# A Nanobody Against a Bacterial Smr Domain-Containing Protein

The target is an Smr domain-containing protein from Bacteria, and the binder is a nanobody; each chain is numbered sequentially from its first residue.

Target sequence: MDLHTFAPRDLPDVVRDYLEECVTHGFREVRLIHGRGTGTQRRIVRSVLTGNPLVESFADAPPERGGWGATVVRLREGPHTAHKDR

Starting nanobody sequence: QVQLQESGGGLVQAGGSLRLSCAASGNVDNIVLMGWYRQAPGKERELVASIFPRGRKFYADSVKGRFTISRDNAKNTVYLQMNSLKPEDTAVYYCAALALTDGFGVGFSANDPIYWGQGTQVTVSS

In silico complex, binder last:
């Protein structure tokens, strides 16, 4: 998802809603494109990812997929697969 | 594999109103975000408004309080109600849809192309 057109203040809600849609559609890996610029969007995105319960891990994209101008996110399995006693 | 058709553009006096419509067809179940962008001559294309399927809306500061985005999920159509129009709102308005696709057919990685309409001209006279 390309994030560069959104205001920095909206990025937390945009990212949260997008990740929910991705999990709902059964995806386990997504790429967020925030650009290289000043790093402001990247910092906000990574802060949101750190706090999001749907996120298993994230890292900078490989060079051919945008490098540090994009973040690759691995998503946890959907909530209906969780065991009660865990 | 998503087609977008805009309508509702035209010429209007400053302070007037227009309503834009964008109907989506094709693989519409994969659409996870719809919105409106605009481009004035010699300027970059900018986001005007967007809406998620669950109804969360986002607006550019320049249109907040004047424009309202809405969605009819049964018709796969988004609307942009533009009130209190200013000459600065003159642009070509583009509908956009973000769709999720399987990047390699393995069902793990999202690929999310943006589909664009052909655009509709909005001209606001002073």
């Amino acid at each position: 998802m390309d994030l560069h057109t959104f205001a920095p203040r909206d990025l937390p809600d945009v990212v949260r809603d997008y990740l929910e849609e991705c999990v709902t559609h059964g995806f386990r890996e997504v790429r967020l494109i925030h650009g290289r610029g000043t790093g402001t969007q990247r910092r906000i995105v990574r802060s949101v990812l750190t706090g999001n319960p749907l996120v298993e891990s994230f890292a900078d994209a490989p060079p051919e997929r945008g490098g540090w101008g994009a973040t690759v996110v691995r998503l946890r399995e959907g909530p209906h697969t969780a065991h009660k006693d865990r | 594999q998503v087609q977008l058709q805009e309508s509702g553009g035209g010429l209007v006096q400053a302070g007037g109103s227009l309503r834009l419509s964008c109907a989506a067809s094709g693989n519409v179940d994969n659409i996870v975000l719809m919105g409106w962008y605009r481009q004035a001559p010699g300027k970059e294309r900018e986001l005007v408004a967007s809406i998620f399927p669950r109804g969360r809306k986002f607006y550019a500061d320049s249109v907040k309080g004047r424009f309202t985005i809405s969605r009819d999920n049964a018709k796969n159509t988004v609307y942009l109600q533009m009130n209190s129009l200013k000459p600065e709102d003159t642009a070509v308005y583009y509908c956009a849809a973000l769709a999720l696709t399987d990047g390699f057919g393995v069902g793990f990685s999202a690929n999310d192309p943006i589909y664009w309409g052909q655009g509709t001209q909005v001209t606001v006279s002073s």

Every structure and outcome described here was computed, not measured.

## CDR2 against the acidic helix

The first variant combined Phe52Trp + Arg56Ile in CDR2 with Ser109Thr in CDR3. In the parent sequence, Phe52 lay against the target's Val14, Asp17 and Tyr18, while Arg56 formed salt bridges with the target's Asp13 and Asp17. Ser109 hydrogen-bonded to the target's Glu29. The variant ranked far worse, so the parent sequence was kept. The model did not settle on a reliable arrangement, so no new contacts can be read. One likely contributor is the loss of positive charge at position 56, since isoleucine cannot pair with two aspartates.

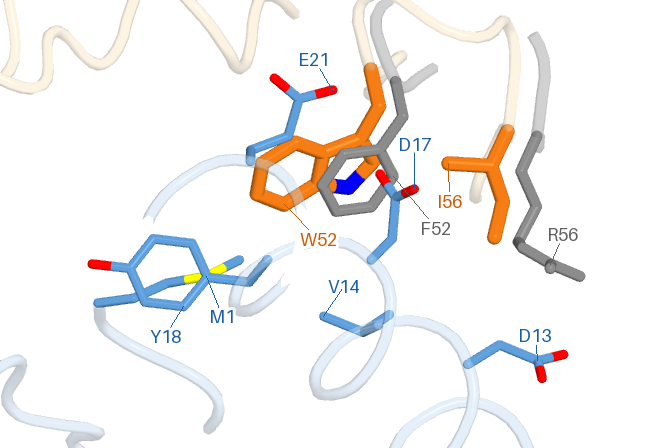
Close-up of Phe52Trp and Arg56Ile, old side chains gray and new ones orange, with the target's Met1, Asp13, Val14, Asp17, Tyr18 and Glu21 in blue. In every panel, a dashed line is a polar contact in that particular model; only those that persist from model to model count as bonds in the text.

## CDR1 and the acidic end of CDR3

Next came Leu33Val in CDR1 + Asp112Gly in CDR3. Leu33 made only slight contact with the target's Met1 and Phe6. Asp112 did more: its side chain hydrogen-bonded to the backbone of the target's Met1 and also to Tyr18, and it rested against Met1. This variant ranked worse and was set aside. Val33 kept a faint touch on Met1, but Gly112 had no lasting contact with the target. Phe52 gained contact with Met1, while Asp29 lost its backbone hydrogen bond to the target's His25. The probable cost was the polar side chain at 112, which glycine cannot replace.

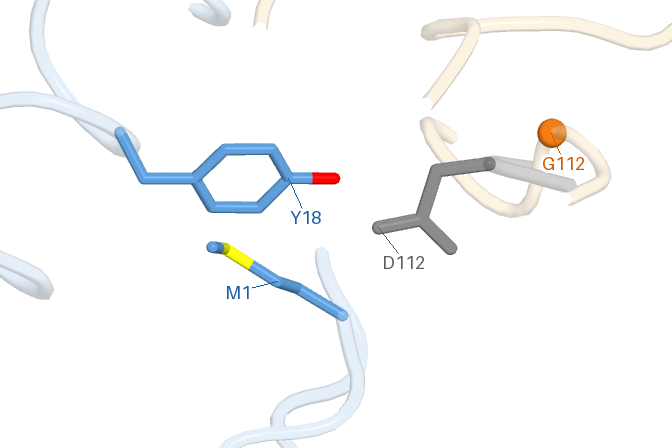
Close-up of Asp112Gly, with the target's Met1 and Tyr18.

Asp29Ser in CDR1 was then paired with Asp102Phe in CDR3. Asp29 reached the target's His25 through its backbone, and Asp102 only grazed Phe27. The pair ranked about the same as the parent sequence, which was retained. Ser29 preserved the backbone hydrogen bond, as expected of a bond that does not use the side chain. Phe102 now lay against the target's Phe27, and Ala110 gained contact with Val30, yet this added nonpolar contact brought no clear predicted gain.

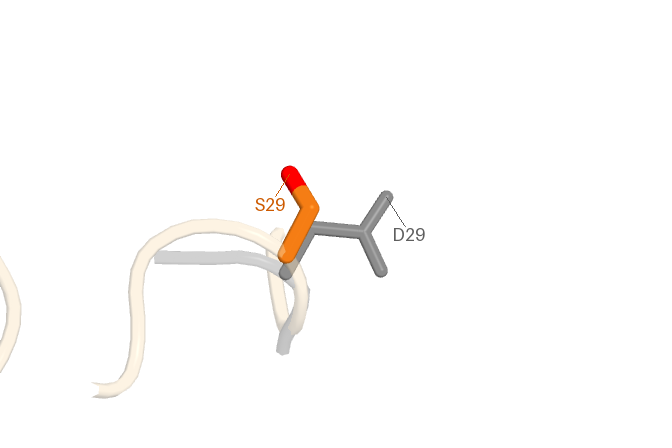
Close-up of Asp29Ser, where no target residue is close enough to be drawn.

Another variant joined Phe52Ile in CDR2 to Phe108Asn + Asp112Glu in CDR3. Phe52 held its place against Val14, Asp17 and Tyr18 of the target. Phe108 paired backbone to backbone with the target's Arg28 and Glu29, and its ring lay on Arg28. Asp112 made its usual bonds to Met1 and Tyr18. The result ranked worse, leaving the parent sequence unchanged. Asn108 kept the backbone pairing and Glu112 kept both hydrogen bonds, but Ile52 retained only Asp17. The smaller, non-aromatic side chain at 52 is therefore a plausible weak point, though the three substitutions were not separated.

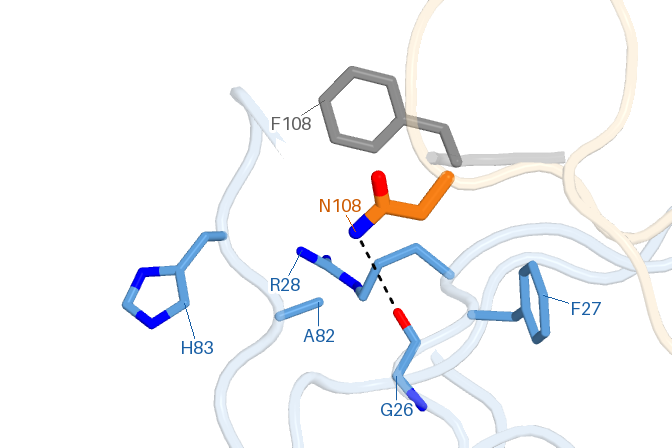
Close-up of Phe108Asn, with the target's Gly26, Phe27, Arg28, Ala82 and His83.

Asp29Ser returned, this time with Asp112Gly. The old residues had the roles already described: a backbone bond to His25 from position 29, and side-chain bonds to Met1 and Tyr18 from position 112. The variant ranked worse and was not carried forward. Ser29 again kept its backbone bond, whereas Gly112 lost all steady contact with the target. Because Asp29Ser had been part of a variant that ranked level, the loss at 112 is the likelier cause.

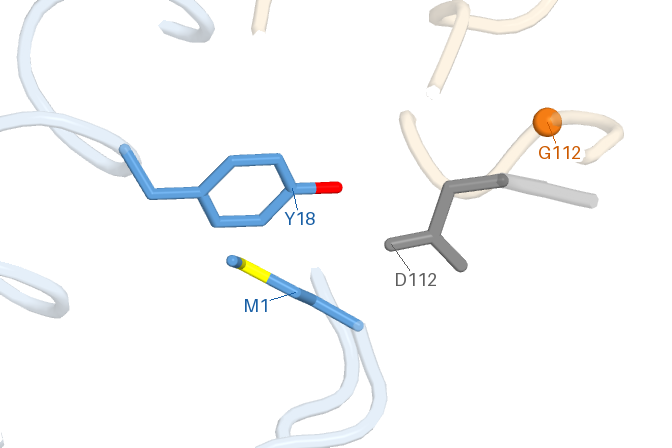
Close-up of Asp112Gly in the variant with Asp29Ser, showing the target's Met1 and Tyr18.

## The CDR2 aromatic and the crest of CDR3

Asn30Glu in CDR1 was combined with Phe52Ser in CDR2. Asn30 lightly brushed the target's His25, while Phe52 covered Val14, Asp17 and Tyr18. The outcome was far worse, and the parent sequence stood. No trustworthy placement emerged, so the new contacts are unknown. Serine is small and polar, and probably could not fill the space that phenylalanine had occupied beside Val14 and Tyr18.

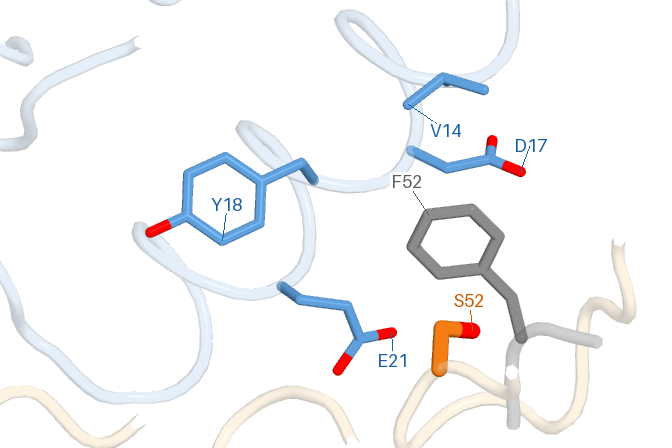
Close-up of Phe52Ser, with the target's Val14, Asp17, Tyr18 and Glu21.

The following variant changed two CDR3 residues, Thr101Glu + Phe108Gly. Thr101 scarcely met the target's Phe27. Phe108 offered its backbone to Arg28 and Glu29 and its ring to Arg28. This variant ranked better, and both substitutions entered the parent sequence. Glu101 still made only slight contact with Phe27. Gly108 gave up the ring's contact but kept the backbone pairing with both target residues, and Leu100 gained contact with Glu21. It seems that the backbone at 108 matters more than a large side chain there, although the share owed to each substitution is unknown.

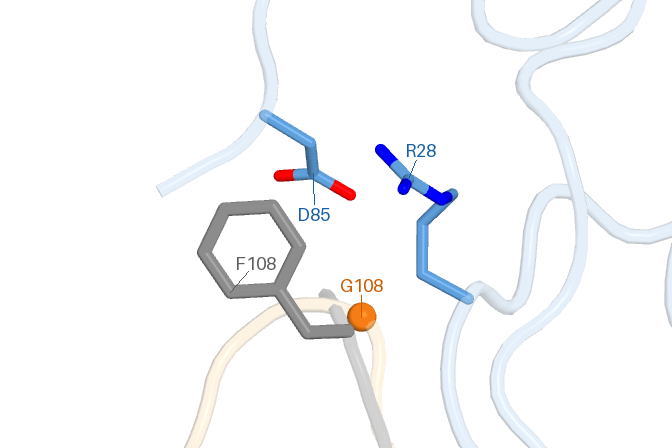
Close-up of Phe108Gly, with the target's Arg28 and Asp85.

Asp29Gln in CDR1 was tried with Leu100Tyr in CDR3. Leu100 sat in a broad patch formed by the target's Tyr18, Glu21, Cys22, His25 and Phe27; Asp29 still bonded to His25 through its backbone. The variant ranked worse, so Leu100 and Asp29 stayed. Gln29 kept the backbone bond, but Tyr100 touched only His25 and Phe27. Arg54 gained a salt bridge with Glu21, while Asp112 lost its contacts with Met1 and Gly108 lost its bond to Glu29. A bulkier, more polar side chain probably suited the patch less well than leucine.

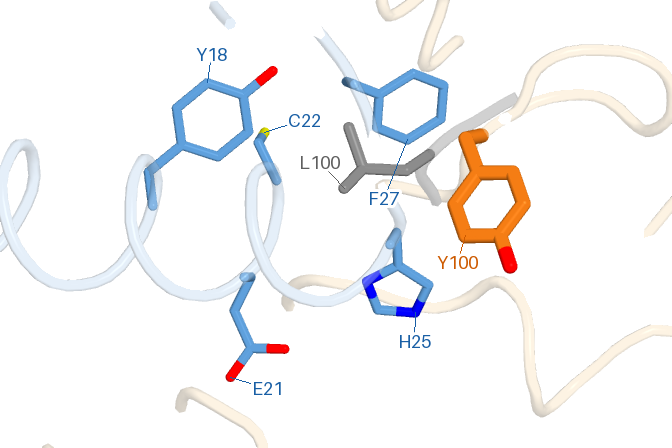
Close-up of Leu100Tyr, with the target's Tyr18, Glu21, Cys22, His25 and Phe27.

## CDR3 beside the target strand

Three substitutions followed together: Tyr59His in CDR2 and Gly108Glu + Asp112Leu in CDR3. Tyr59 made a marginal contact with the target's Asp10, Gly108 paired its backbone with Arg28 and Glu29, and Asp112 bonded to Met1 and Tyr18. The combination ranked far worse and was dropped. His59 stayed peripheral, near Arg9 and Asp10. Glu108 lost both backbone bonds and only skimmed Glu29, while Leu112 touched Tyr18 without the former hydrogen bonds. Placing a negative charge beside the target's Glu29 may have contributed.

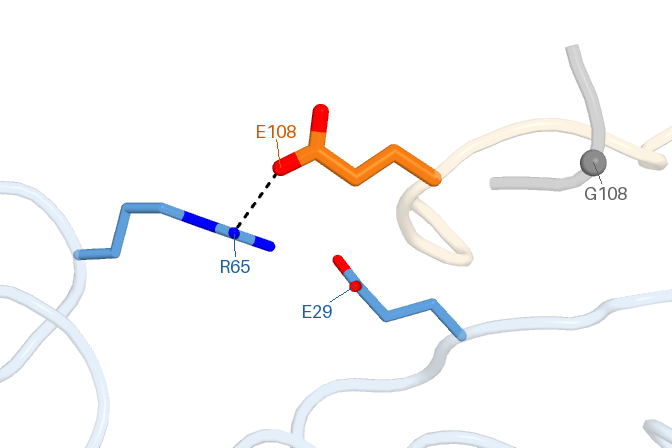
Close-up of Gly108Glu, with the old binder laid onto the new pose and the target's Glu29 and Arg65 shown.

Pro53Arg + Arg56Thr in CDR2 were next combined with Asp112Tyr in CDR3. Pro53 leaned on the target's Glu21, Arg56 bridged Asp13 and Asp17, and Asp112 held Met1 and Tyr18. This too ranked far worse, and nothing was carried forward. Arg53 hydrogen-bonded to His25, Thr56 kept just one hydrogen bond to Asp17, and Tyr112 lay against Met1 and Tyr18. Gly108 lost its backbone pairing, and Ser109 its bond to Glu29. Replacing the charged Arg56 with neutral threonine probably weakened the predicted hold on the two aspartates.

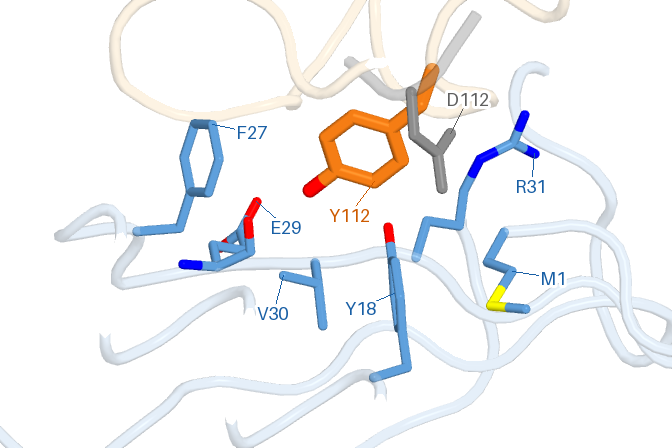
Close-up of Asp112Tyr, with the target's Met1, Tyr18, Phe27, Glu29, Val30 and Arg31.

Ser109Thr + Asp112Gly, both in CDR3, formed the next variant. Ser109 hydrogen-bonded to the target's Glu29, and Asp112 anchored to Met1 and Tyr18. It ranked worse than the parent sequence, which did not change. Thr109 kept the bond to Glu29 and added side-chain contact with it, and Ala110 met Cys22. Gly112, however, lost its contacts, and Leu100 no longer reached Glu21. The gain at 109 apparently did not offset the missing polar side chain at 112.

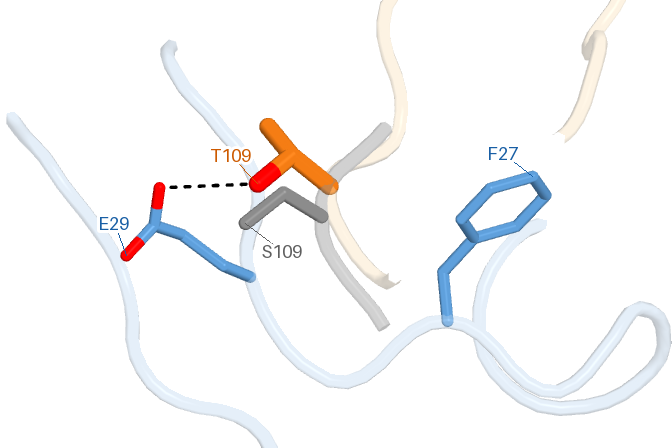
Close-up of Ser109Thr, with the target's Phe27 and Glu29.

## The CDR2 tip and the strand-facing residue

The variant after that carried Asn30Ser in CDR1, Pro53Thr in CDR2 and Ala110Val in CDR3. Asn30 was barely in reach of His25, and Pro53 rested on Glu21. Ala110 touched the target's Phe27 and paired its backbone with Glu29. The three together ranked better and all became part of the parent sequence. Ser30 had no steady contact, but Thr53 hydrogen-bonded to Glu21, and Val110 reached Val30 as well as Phe27 while keeping its backbone bond. Arg54 now formed a salt bridge with Glu21 and a hydrogen bond to Thr24. Asp29 lost its bond to His25, and Asp112 its packing against Met1. The added polar and nonpolar contacts plausibly outweighed those losses, but no single substitution can claim the gain.

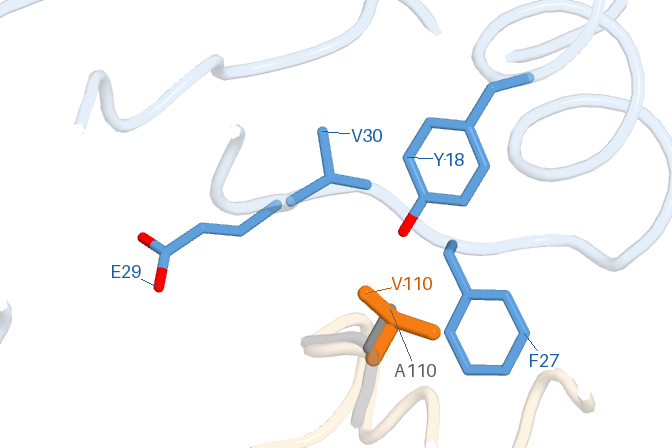
Close-up of Ala110Val, with the target's Tyr18, Phe27, Glu29 and Val30.

Val28Thr in CDR1 was joined by Ser109Thr + Asn111Asp in CDR3. In the new parent sequence, Val28 and Asn111 had no steady contact with the target, and Ser109 made only slight contact with Phe27 and Glu29. The ranking was essentially level, and the substitutions were not adopted. Thr28 and Asp111 remained without steady contacts; Thr109 lightly met Glu29 and Arg65. Little changed at the interface, which fits the flat outcome.

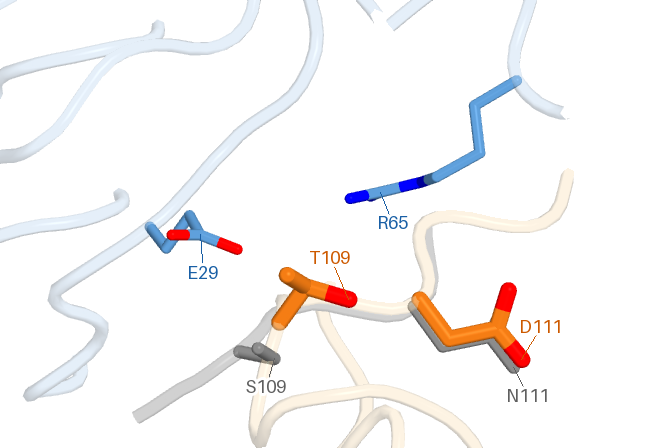
Close-up of Ser109Thr and Asn111Asp, with the target's Glu29 and Arg65.

## CDR3 loop and CDR2 arginine

Glu101Ser, Val106Asn and Ser109Thr altered CDR3 at three points. Glu101 hardly touched Phe27, Val106 had no steady target contact, and Ser109 sat loosely near Phe27 and Glu29. The variant ranked worse and was left behind. Ser101 and Asn106 made no better contacts than their predecessors. Thr109 gained a hydrogen bond to Glu29, but Gly108 lost its backbone bond to Arg28. That loss may matter, though the contacts do not show which substitution caused it.

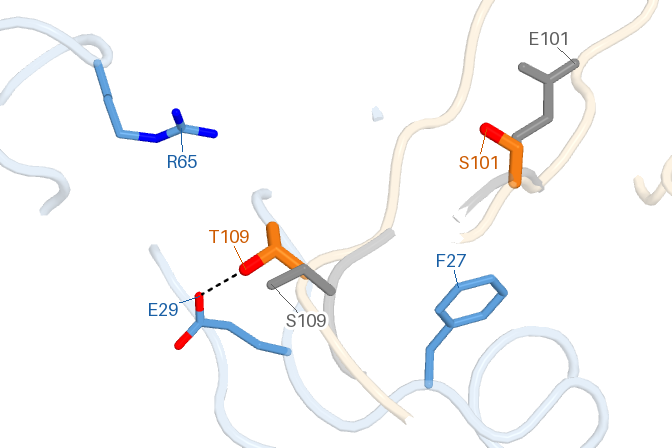
Close-up of Ser109Thr and Glu101Ser, with the target's Phe27, Glu29 and Arg65.

Arg54Glu in CDR2 was combined with Glu101Gln + Asp112Val in CDR3. Arg54 formed salt bridges with the target's Glu20 and Glu21 and a hydrogen bond to Thr24. Glu101 lay at the edge of Phe27, and Asp112 bonded to Met1 and Tyr18. The outcome was far worse, and the parent sequence was retained. The prediction was too uncertain to assign contacts. A negative side chain at 54 would be expected to repel the two glutamates that arginine had attracted.

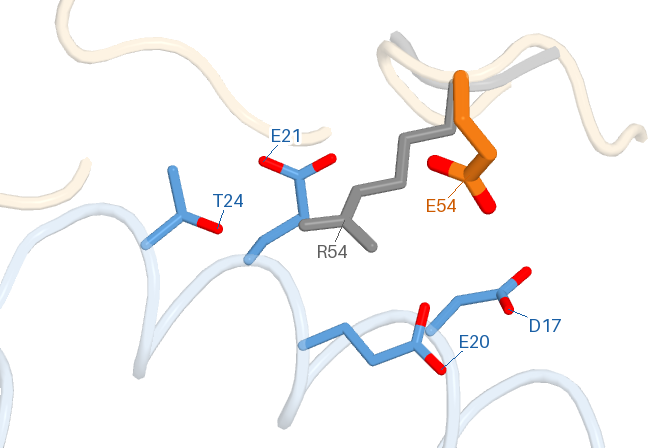
Close-up of Arg54Glu, with the target's Asp17, Glu20, Glu21 and Thr24.

Two CDR3 substitutions, Asp102Ala + Ser109Thr, were tested next. Asp102 touched Phe27 only slightly, and Ser109 did the same with Phe27 and Glu29. Their replacements ranked about the same, so the parent sequence continued as before. Ala102 and Thr109 repeated the same faint contacts, consistent with positions that contribute little through their side chains.

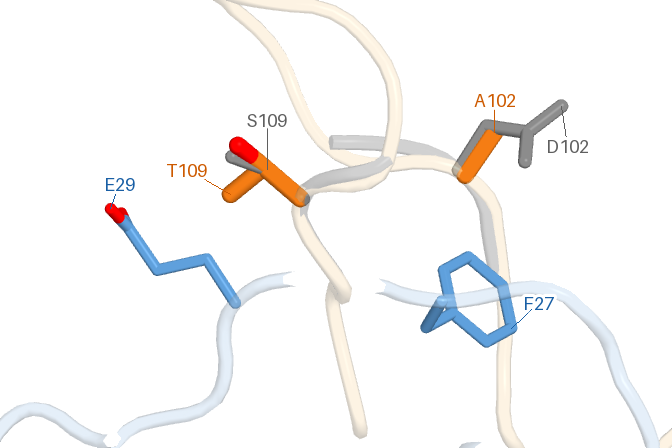
Close-up of Ser109Thr and Asp102Ala, with the target's Phe27 and Glu29.

## The CDR1 and CDR2 floor

Leu33Pro in CDR1 was combined with Ser50Arg + Phe52Thr in CDR2. Leu33 lightly contacted Met1 and Phe6, Ser50 sat close to Phe6, and Phe52 covered Val14, Asp17 and Tyr18. The variant ranked far worse and was rejected. Without a dependable model, the new contacts cannot be described. Losing the aromatic side chain at 52 is a likely part of the problem, but the other two changes may share it.

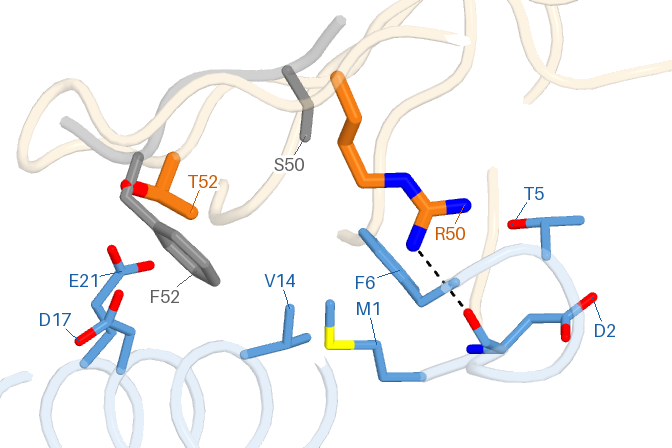
Close-up of Phe52Thr and Ser50Arg, with the target's Met1, Asp2, Thr5, Phe6, Val14, Asp17 and Glu21.

The best design therefore carries Asn30Ser, Pro53Thr, Thr101Glu, Phe108Gly and Ala110Val. It ranked far better than the starting nanobody, with moderate confidence in its predicted interface.

Final nanobody sequence: QVQLQESGGGLVQAGGSLRLSCAASGNVDSIVLMGWYRQAPGKERELVASIFTRGRKFYADSVKGRFTISRDNAKNTVYLQMNSLKPEDTAVYYCAALALEDGFGVGGSVNDPIYWGQGTQVTVSS

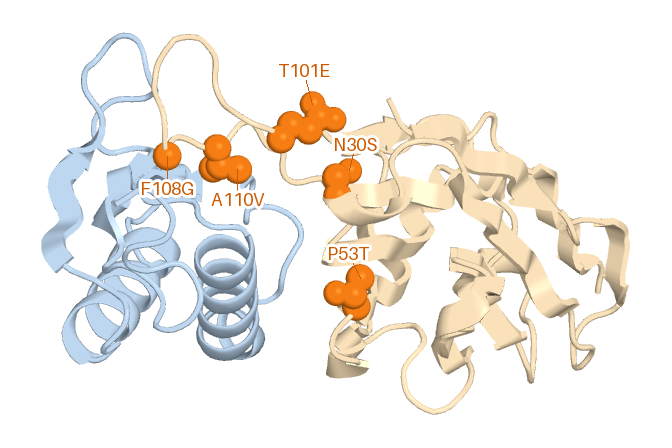
The whole final complex, target pale blue and binder pale orange, with the side chains that differ from the start as orange spheres.

## What this target wants from a binder

The predictions favor positive charge facing the target's acidic helix. Arg56 meets Asp13 and Asp17, and Arg54 meets Glu20 and Glu21; variants that made 56 neutral or 54 negative ranked far worse, always alongside other changes. Between them, Phe52 is best left alone: tryptophan, isoleucine, serine and threonine all appeared in variants that lost ground. Threonine at 53 was part of a gain, and arginine there part of a large loss.

In CDR3, Leu100 suits a mostly nonpolar patch, and tyrosine was less favorable in the one pair that tried it. Position 108 needs its backbone free to pair with Arg28 and Glu29; glycine allows this, while glutamate is best avoided. Valine at 110 adds nonpolar contact with Val30. Asp112 should keep its acidic side chain, because every variant that replaced it ranked lower. Glycine gives the clearest evidence, while glutamate kept the bonds but came with other changes.

Positions 29, 102 and 109 appear more tolerant. The framework contacts, including Tyr37 and Leu47 near Thr5 and Asp61 with Arg9, were never varied, so their importance remains untested. So does the effect of Lys64, whose positive charge sits close to the target's Arg9.